Researcher: The target is a sulfurtransferase from Saccharospirillaceae, with this sequence: MSLTTDHQGFLLDAQHWTDDWAGATAGALGLPWQELDQQLVAALRQFYFTFDLSPPMRPLVKHIKTEFGPDIGNSIWLMHRYGESPARALALLAGLPKPKNCL

The starting design is a 90-residue minibinder: QKSEKDKELEEIKKMSPAEQIPYLVFSSDKEIKRLIAKNNGKSIKEALKNLIKAQAKKIKKLEKKGDEKVIKRAKKKKKLLLSTYKAVDN

A model of the two together, with the target as the first chain:
Amino acid sequence: MSLTTDHQGFLLDAQHWTDDWAGATAGALGLPWQELDQQLVAALRQFYFTFDLSPPMRPLVKHIKTEFGPDIGNSIWLMHRYGESPARALALLAGLPKPKNCL
Amino acid sequence: QKSEKDKELEEIKKMSPAEQIPYLVFSSDKEIKRLIAKNNGKSIKEALKNLIKAQAKKIKKLEKKGDEKVIKRAKKKKKLLLSTYKAVDN
Repeated sequence: MSLTTDHQGFLLDAQHWTDDWAGATAGALGLPWQELDQQLVAALRQFYFTFDLSPPMRPLVKHIKTEFGPDIGNSIWLMHRYGESPARALALLAGLPKPKNCL
Repeated sequence: QKSEKDKELEEIKKMSPAEQIPYLVFSSDKEIKRLIAKNNGKSIKEALKNLIKAQAKKIKKLEKKGDEKVIKRAKKKKKLLLSTYKAVDN
């Protein structure tokens, strides 16, 4: 099912998000899509529906550390897996708006 | 590192109160928290009240479903919001 995105690839309506769309998006972007990535995306969506915002990097890292532990809840691991802006990459996969102050 | 943090602080100053709340809730950095509380404390308290009210409604709905792990996590988040509100409410 095709969902509407903006010119940068961000989903226009977070409530239309589906696992199938996220998996296809990860494939198109060359991003990992294992069970762990799906759990991280679910955690970002939980954050979004609590605060009505996509998590910026510092709150993102702390949120992941709290939910999953320090082994992956750190900038080095996240950047190694998702590139220079994990906040942007995960928000793309999670169907959330572009985080503030990411490129 | 100091230069990178100085840049981050400048960006946070430009954010709306709603955008600053995750930095209060999830950051342990006292300088960031002090900056936010000093410059936007009244607006932050109002936004936090709304989030706490919304979280309480969410907990009531979750309690009807009976999933104890989800309920516990939602209550922990409400406690974190309340503690954040208390810290801003000098």

How does it sit?

Modeller: All structures and outcomes here are computed, with no experimental check. The binder's second helix lays Ile21, Pro22, Tyr23, Val25 and Phe26 over a largely hydrophobic patch around the target's Phe47, Phe51, Leu53 and Pro59. At the edges, binder Glu8, Glu19 and Arg73 form salt bridges with target Arg58, Lys100 and Glu67, respectively. This design is our initial template, the best so far against which each mutant is judged.

Researcher: Binder Tyr23 rests against the target's Pro56, Arg58 and Pro59. What does Tyr23→Gly do?

Modeller: Predicted binding is weaker, and the mutant has no reliable placement. Glycine gives up a ring that suits proline surfaces, and it may also loosen the helix.

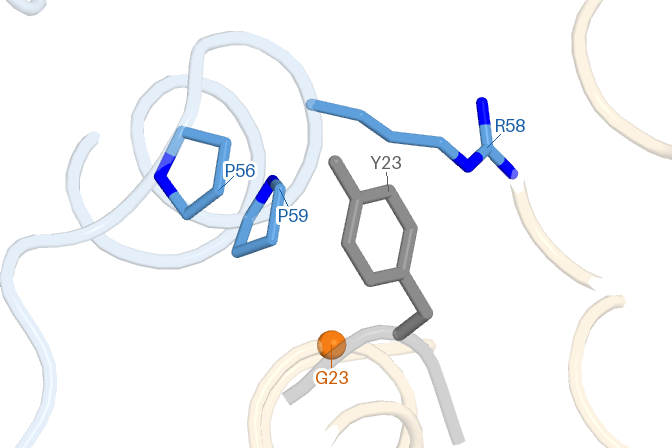
Tyr23→Gly beside target Pro56, Arg58 and Pro59, with the old side chain gray, the new one orange and target residues blue. The close-ups each come from a single predicted structure, whose polar contacts are dashed; a bond that most other predictions lack is treated as absent in the text.

Researcher: And Glu19→Asp? The glutamate touches target Leu53 and pairs with target Lys100.

Modeller: It comes out behind in the prediction, with an uncertain binding mode. The charge is the same, so aspartate's shorter reach or poorer fit to a helix may be responsible.

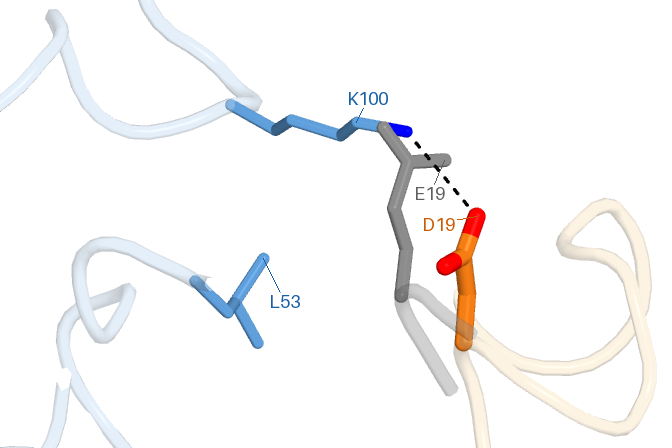
Glu19→Asp with target Leu53 and Lys100.

Researcher: Ile32, in the third helix, leans on the target's Arg58. How does Ile32→Asp fare?

Modeller: It is predicted to be damaging, leaving no trustworthy pose. An acid near arginine sounds attractive, but losing a hydrophobic side chain may disturb the binder's own packing.

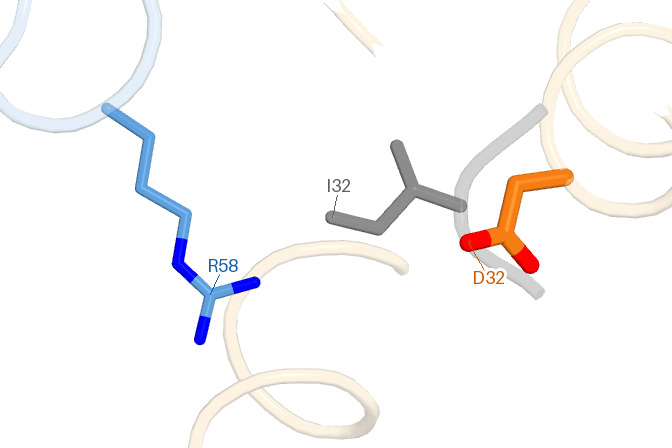
Ile32→Asp next to target Arg58.

Researcher: What about Ile21→Trp, where isoleucine meets target Phe51?

Modeller: The mutation is predicted to be tolerated, without a gain, so the template stays. The binder shifts and tryptophan finds no lasting contact. Binder Pro22 leaves target Phe47 and Phe51, while binder Asp29 pairs with target Arg58, so losses and gains may cancel.

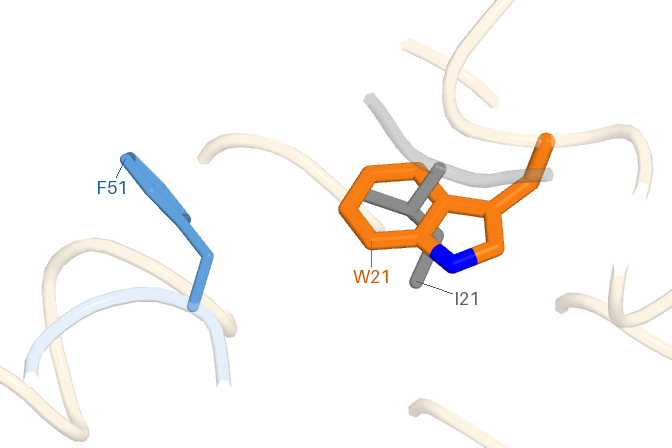
Ile21→Trp near target Phe51.

Researcher: In the fifth helix, Lys77 lies against target Thr50. What happens with Lys77→Gln?

Modeller: Predicted binding is much stronger, and this becomes the template. Glutamine keeps the packing and adds a hydrogen bond to Thr50. Nearby, binder Val70 gains a backbone hydrogen bond to target Gln46, Arg73 meets target Ala43, and Lys76 pairs with target Glu67. A neutral amide suits threonine's hydroxyl and probably helps the whole helix settle.

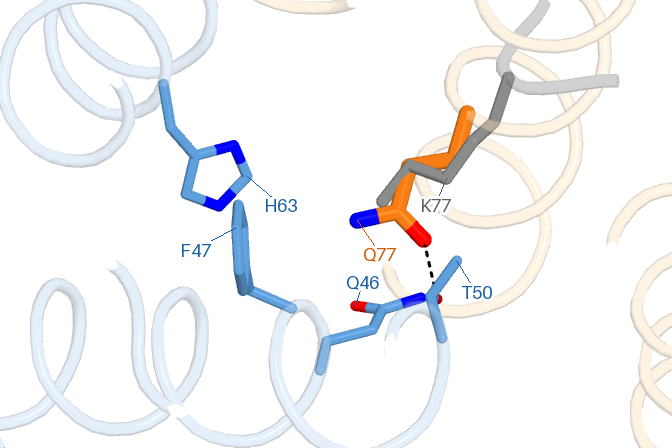
Lys77→Gln among target Gln46, Phe47, Thr50 and His63.

Researcher: Met15 sits in a loop and touches target Lys100. How does Met15→Ile compare?

Modeller: It is far inferior by the score, with no dependable pose. Branching close to the backbone may not suit a loop that accommodates flexible methionine.

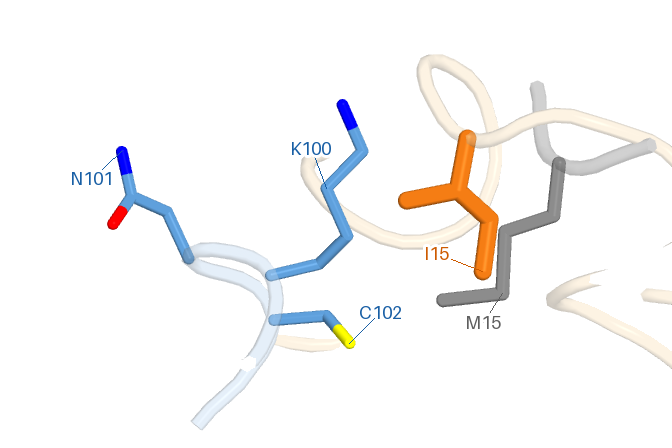
Met15→Ile with target Lys100, Asn101 and Cys102.

Researcher: Asp29 only grazes the target's Arg58. What of Asp29→Glu?

Modeller: That comes out ahead in the prediction and is carried forward. Glutamate makes no consistent target contact, while binder Phe26 loses target Phe51 and Ile32 loses target Arg58. The contacts don't explain the gain, though glutamate may stabilize the third helix.

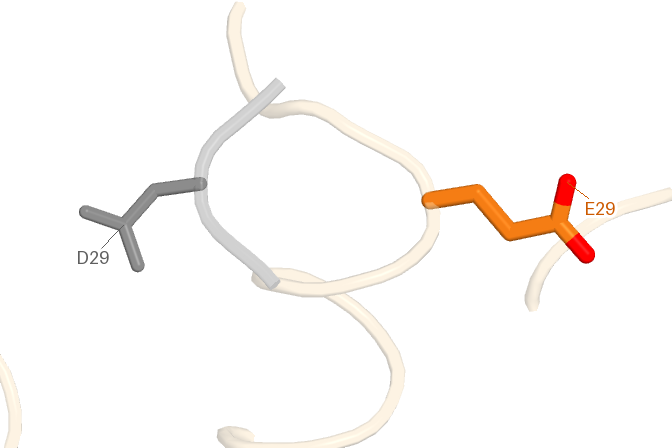
Asp29→Glu, with the old binder laid onto the new pose and no target residue close enough to draw.

Researcher: Val70 has that backbone hydrogen bond to target Gln46. What does Val70→Leu do?

Modeller: Predicted binding is weaker. Leucine keeps the bond and packs against Gln46, but binder Lys76 loses touch with target Thr66. The longer side chain may nudge the helix.

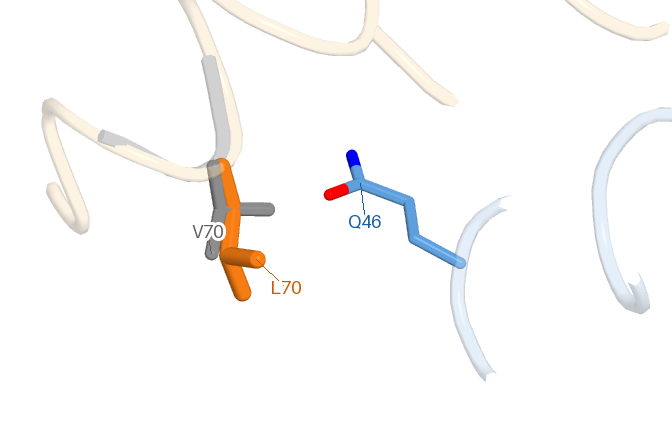
Val70→Leu beside target Gln46.

Researcher: Take Glu8→Tyr, Pro22→Ile, Tyr23→Met and Gln55→Asn together. On the target, Glu8 pairs with Arg58, Pro22 nestles among Phe47, Phe51, Leu53 and Pro59, Tyr23 covers Pro56 and Pro59, and Gln55 touches Thr50.

Modeller: The combination is predicted to be severely damaging, and no credible pose emerges. Reshaping two central residues could spoil the fit even with hydrophobic replacements, but no single mutation can be blamed.

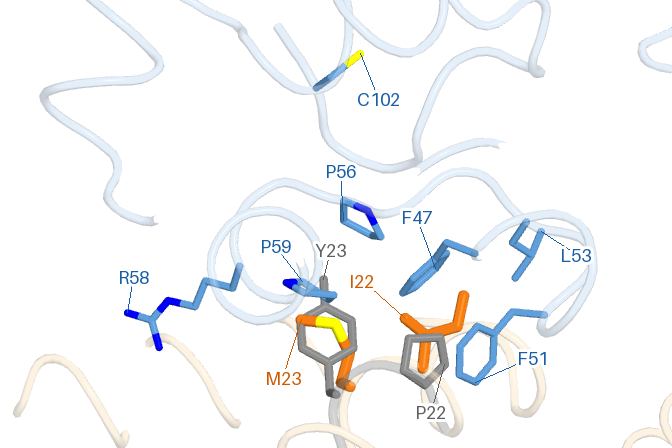
Pro22→Ile and Tyr23→Met around target Phe47, Phe51, Leu53, Pro56 and Pro59.

Researcher: What about Ile21→Met, Tyr23→Asp, Gln55→Ser and Lys58→Leu? The first three touch target Phe51, the two prolines and Thr50, respectively, and binder Lys58 hydrogen-bonds to the backbone of target Phe49.

Modeller: This mutant falls far behind in the prediction and cannot be placed with confidence. A charge against the prolines is a plausible cause, though the other mutations may contribute.

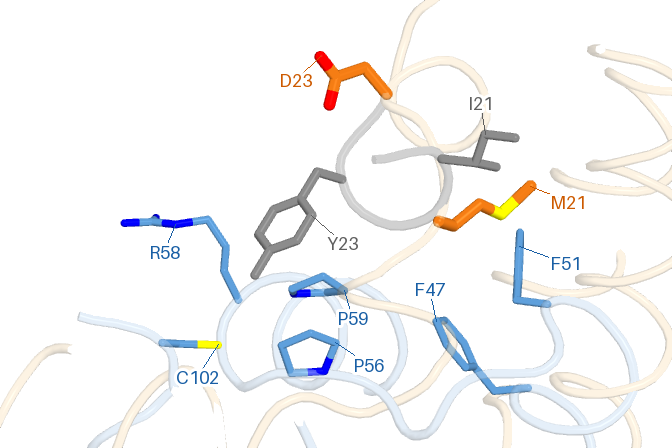
Tyr23→Asp and Ile21→Met near target Phe51, Pro56 and Pro59, with the mutant laid onto the earlier pose.

Researcher: Consider Ala18→Lys, Phe26→Tyr, Lys58→Arg and Lys78→Leu. Ala18 brushes target Leu53, Phe26 lies on target Pro59, Lys62 and His63, Lys58 has its bond to target Phe49, and Lys78 has no regular partner.

Modeller: The mutant is superior by the score and becomes the template. Lys18 forms a salt bridge with target Asp52, and Tyr26 keeps the ring's packing while hydrogen-bonding to His63. Binder Arg58 packs on Phe49 in place of the hydrogen bond, and Leu78 stays clear of the target. The new polar pairings plausibly help, but their shares can't be separated.

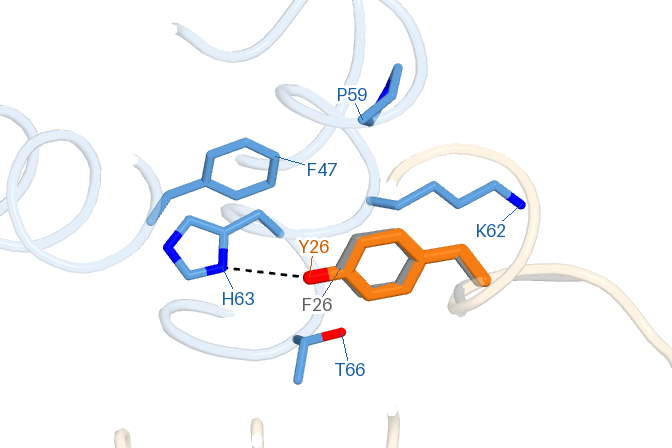
Phe26→Tyr with target Pro59, Lys62 and His63.

Researcher: How about Glu11→Lys, Ile21→Leu, Tyr26→Leu and Leu51→Met? Glu11 skims target Leu103, Ile21 and Leu51 both touch target Phe51, and Tyr26 has the contacts you just described.

Modeller: Predicted binding is much weaker, with no well-defined pose. Losing tyrosine's ring and hydroxyl may matter, as may altering two partners of Phe51 at once.

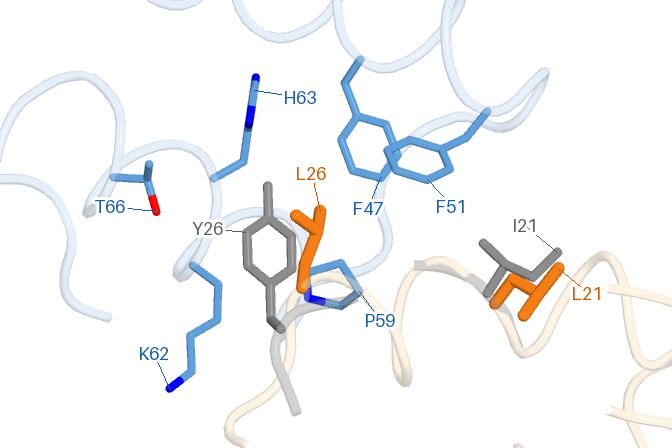
Tyr26→Leu and Ile21→Leu near target Phe51, Pro59, Lys62 and His63.

Researcher: And Glu11→Asp, Ile12→Met, Val70→Thr and Gln77→Arg? Glu11 and Ile12 lie by target Leu103, while Val70 and Gln77 bond to target Gln46 and Thr50, respectively.

Modeller: The set is markedly inferior by the score. Arg77 hydrogen-bonds to Gln46 and Thr50 and pairs with target Glu67, yet Asp11 and Met12 lose Leu103, and Thr70 keeps only the backbone bond. Binder Met15 and Tyr23 also leave target Asn101 and Leu103. Those packing losses may outweigh arginine's extra bonds.

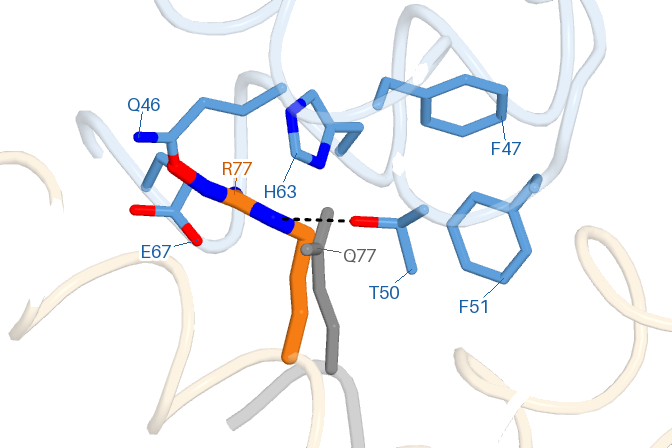
Gln77→Arg among target Gln46, Thr50, His63 and Glu67.

Researcher: Leu81 also meets target Phe51. What does Leu81→Ile change?

Modeller: It comes out level in the prediction and isn't kept. Isoleucine still packs on Phe51, with small gains and losses elsewhere, so similar hydrophobic bulk seems sufficient.

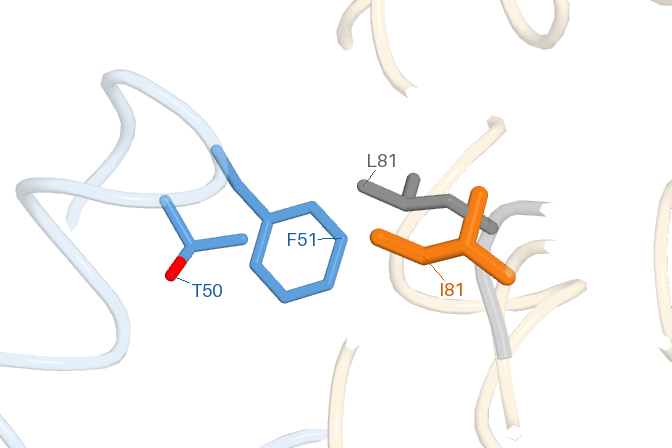
Leu81→Ile beside target Thr50 and Phe51.

Researcher: Now Pro22→Ala, Tyr26→Phe, Arg58→Lys and Gln77→Lys. Pro22 sits in the hydrophobic patch, Tyr26 bonds to target His63, binder Arg58 rests on target Phe49, and Gln77 bonds to target Thr50.

Modeller: Together they are predicted to be highly damaging, and the placement becomes unreliable. Three restore starting residues, including the lysine that did much worse than glutamine at 77. Shrinking Pro22 may add to the cost.

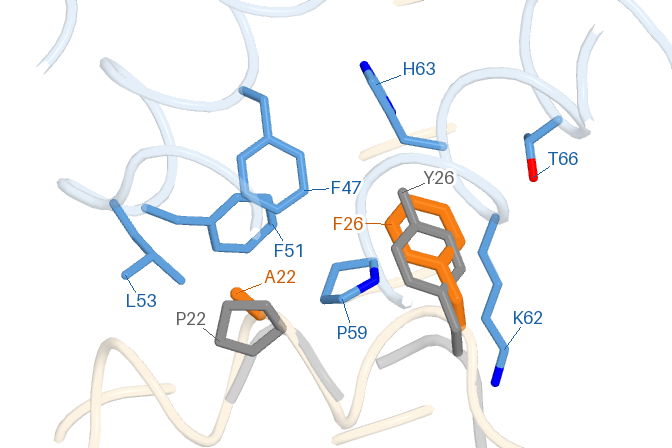
Tyr26→Phe and Pro22→Ala around target Phe47, Phe51, Leu53, Pro59 and His63.

Researcher: What of Glu8→Gln, Ile12→Trp, Lys18→Phe and Ala74→Tyr? Glu8 and Lys18 pair with target Arg58 and Asp52, Ile12 touches target Leu103, and Ala74 hardly reaches target Gln46.

Modeller: Predicted binding is weaker. Gln8 and Trp12 pack on Leu103, Tyr74 meets target Gln46 and Phe49, and Phe18 just grazes target Leu53. Both salt bridges vanish, as does Val70's backbone bond, and the added rings apparently don't compensate.

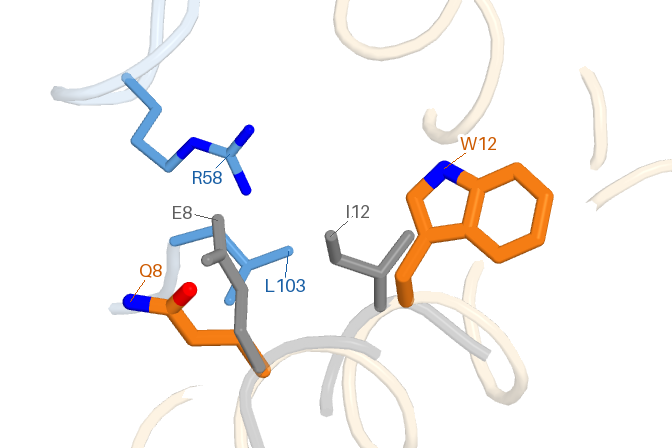
Glu8→Gln and Ile12→Trp with target Arg58 and Leu103.

Researcher: Back at Leu81, on target Phe51, what does Leu81→Ala do?

Modeller: It lands behind in the prediction. Alanine no longer reaches Phe51, and binder Gln55 and Arg73 lose hydrogen bonds to target Thr50 and Gln46. Alongside the isoleucine result, this suggests the position needs bulk.

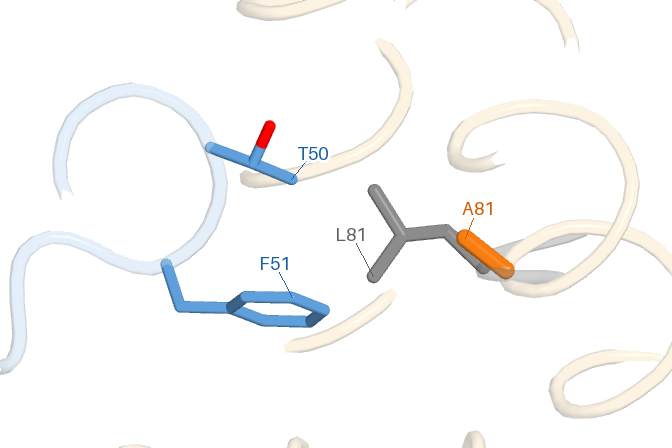
Leu81→Ala beside target Thr50 and Phe51.

Researcher: Take Glu8→Gln, Glu19→Lys, Arg73→Val and Ala74→Val. On the target, Glu8 pairs with Arg58, Glu19 touches Leu53, Arg73 packs on Ala43 and bonds to Gln46 and Glu67, and Ala74 skims Gln46.

Modeller: The mutant is inferior by the score. Gln8 hydrogen-bonds to Arg58, Val73 retains only packing on Gln46, and Val74 adds little. Lys19 sits near target Lys100, and binder Leu51 leaves target Phe51. Repulsion and lost packing could both contribute.

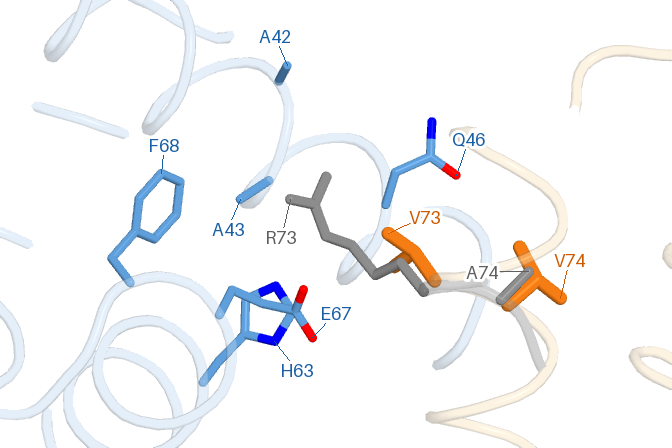
Arg73→Val and Ala74→Val near target Ala43, Gln46 and Glu67.

Researcher: What about Arg73→Glu alone, given arginine's contacts with target Ala43, Gln46 and Glu67?

Modeller: It is predicted to be tolerated, and the template stands. Glutamate packs on Gln46 but faces the like charge of Glu67. Arginine's salt bridge therefore seems dispensable, perhaps because water screens this edge.

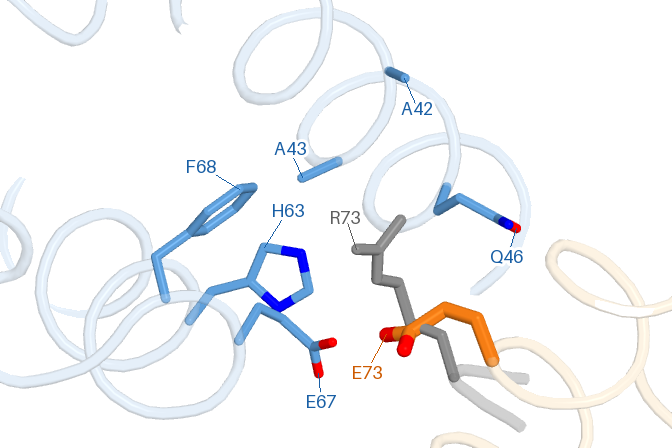
Arg73→Glu near target Ala43, Gln46 and Glu67.

Researcher: Which design is best overall?

Modeller: The template carrying Lys77→Gln, Asp29→Glu, Ala18→Lys, Phe26→Tyr, Lys58→Arg and Lys78→Leu. Its modelled interface is confident, and its predicted binding is much stronger than the starting design's.

Its sequence is: QKSEKDKELEEIKKMSPKEQIPYLVYSSEKEIKRLIAKNNGKSIKEALKNLIKAQAKRIKKLEKKGDEKVIKRAKKQLKLLLSTYKAVDN

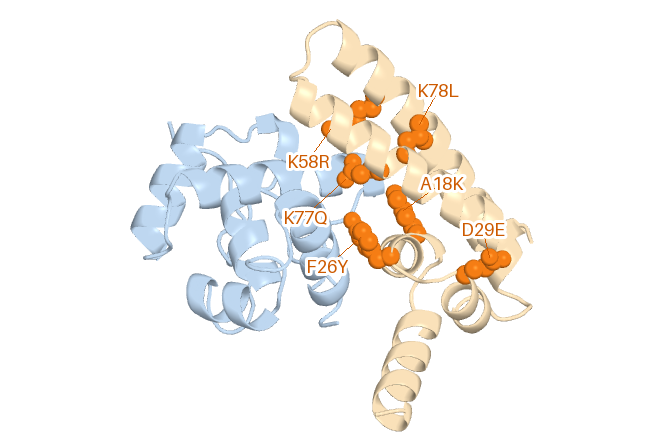
The final complex, with the target pale blue, the binder pale orange and side chains that differ from the start as orange spheres.

Researcher: So what does this target want from a binder?

Modeller: The predictions favor close hydrophobic cover of target Phe51 and its neighbours, supplied by binder Ile21, Pro22, Val25, Leu51 and a leucine or isoleucine at 81. They favor aromatic rings at binder positions 23 and 26 against target Pro56, Pro59 and His63, though the evidence for 26 comes from combined mutations.

Around that core, the clearest gain is a neutral glutamine at binder position 77, hydrogen-bonding to target Thr50. Binder Glu8 and Lys18 complement target Arg58 and Asp52, though neither is tested alone, while the charge at binder position 73 seems to matter little. Glutamate is preferred to aspartate at binder positions 19 and 29.

The predictions argue against stripping bulk from binder positions 23 or 81, and against isoleucine at 15, aspartate at 32 or leucine at 70. They also caution against trading established packing for extra contacts at the edges.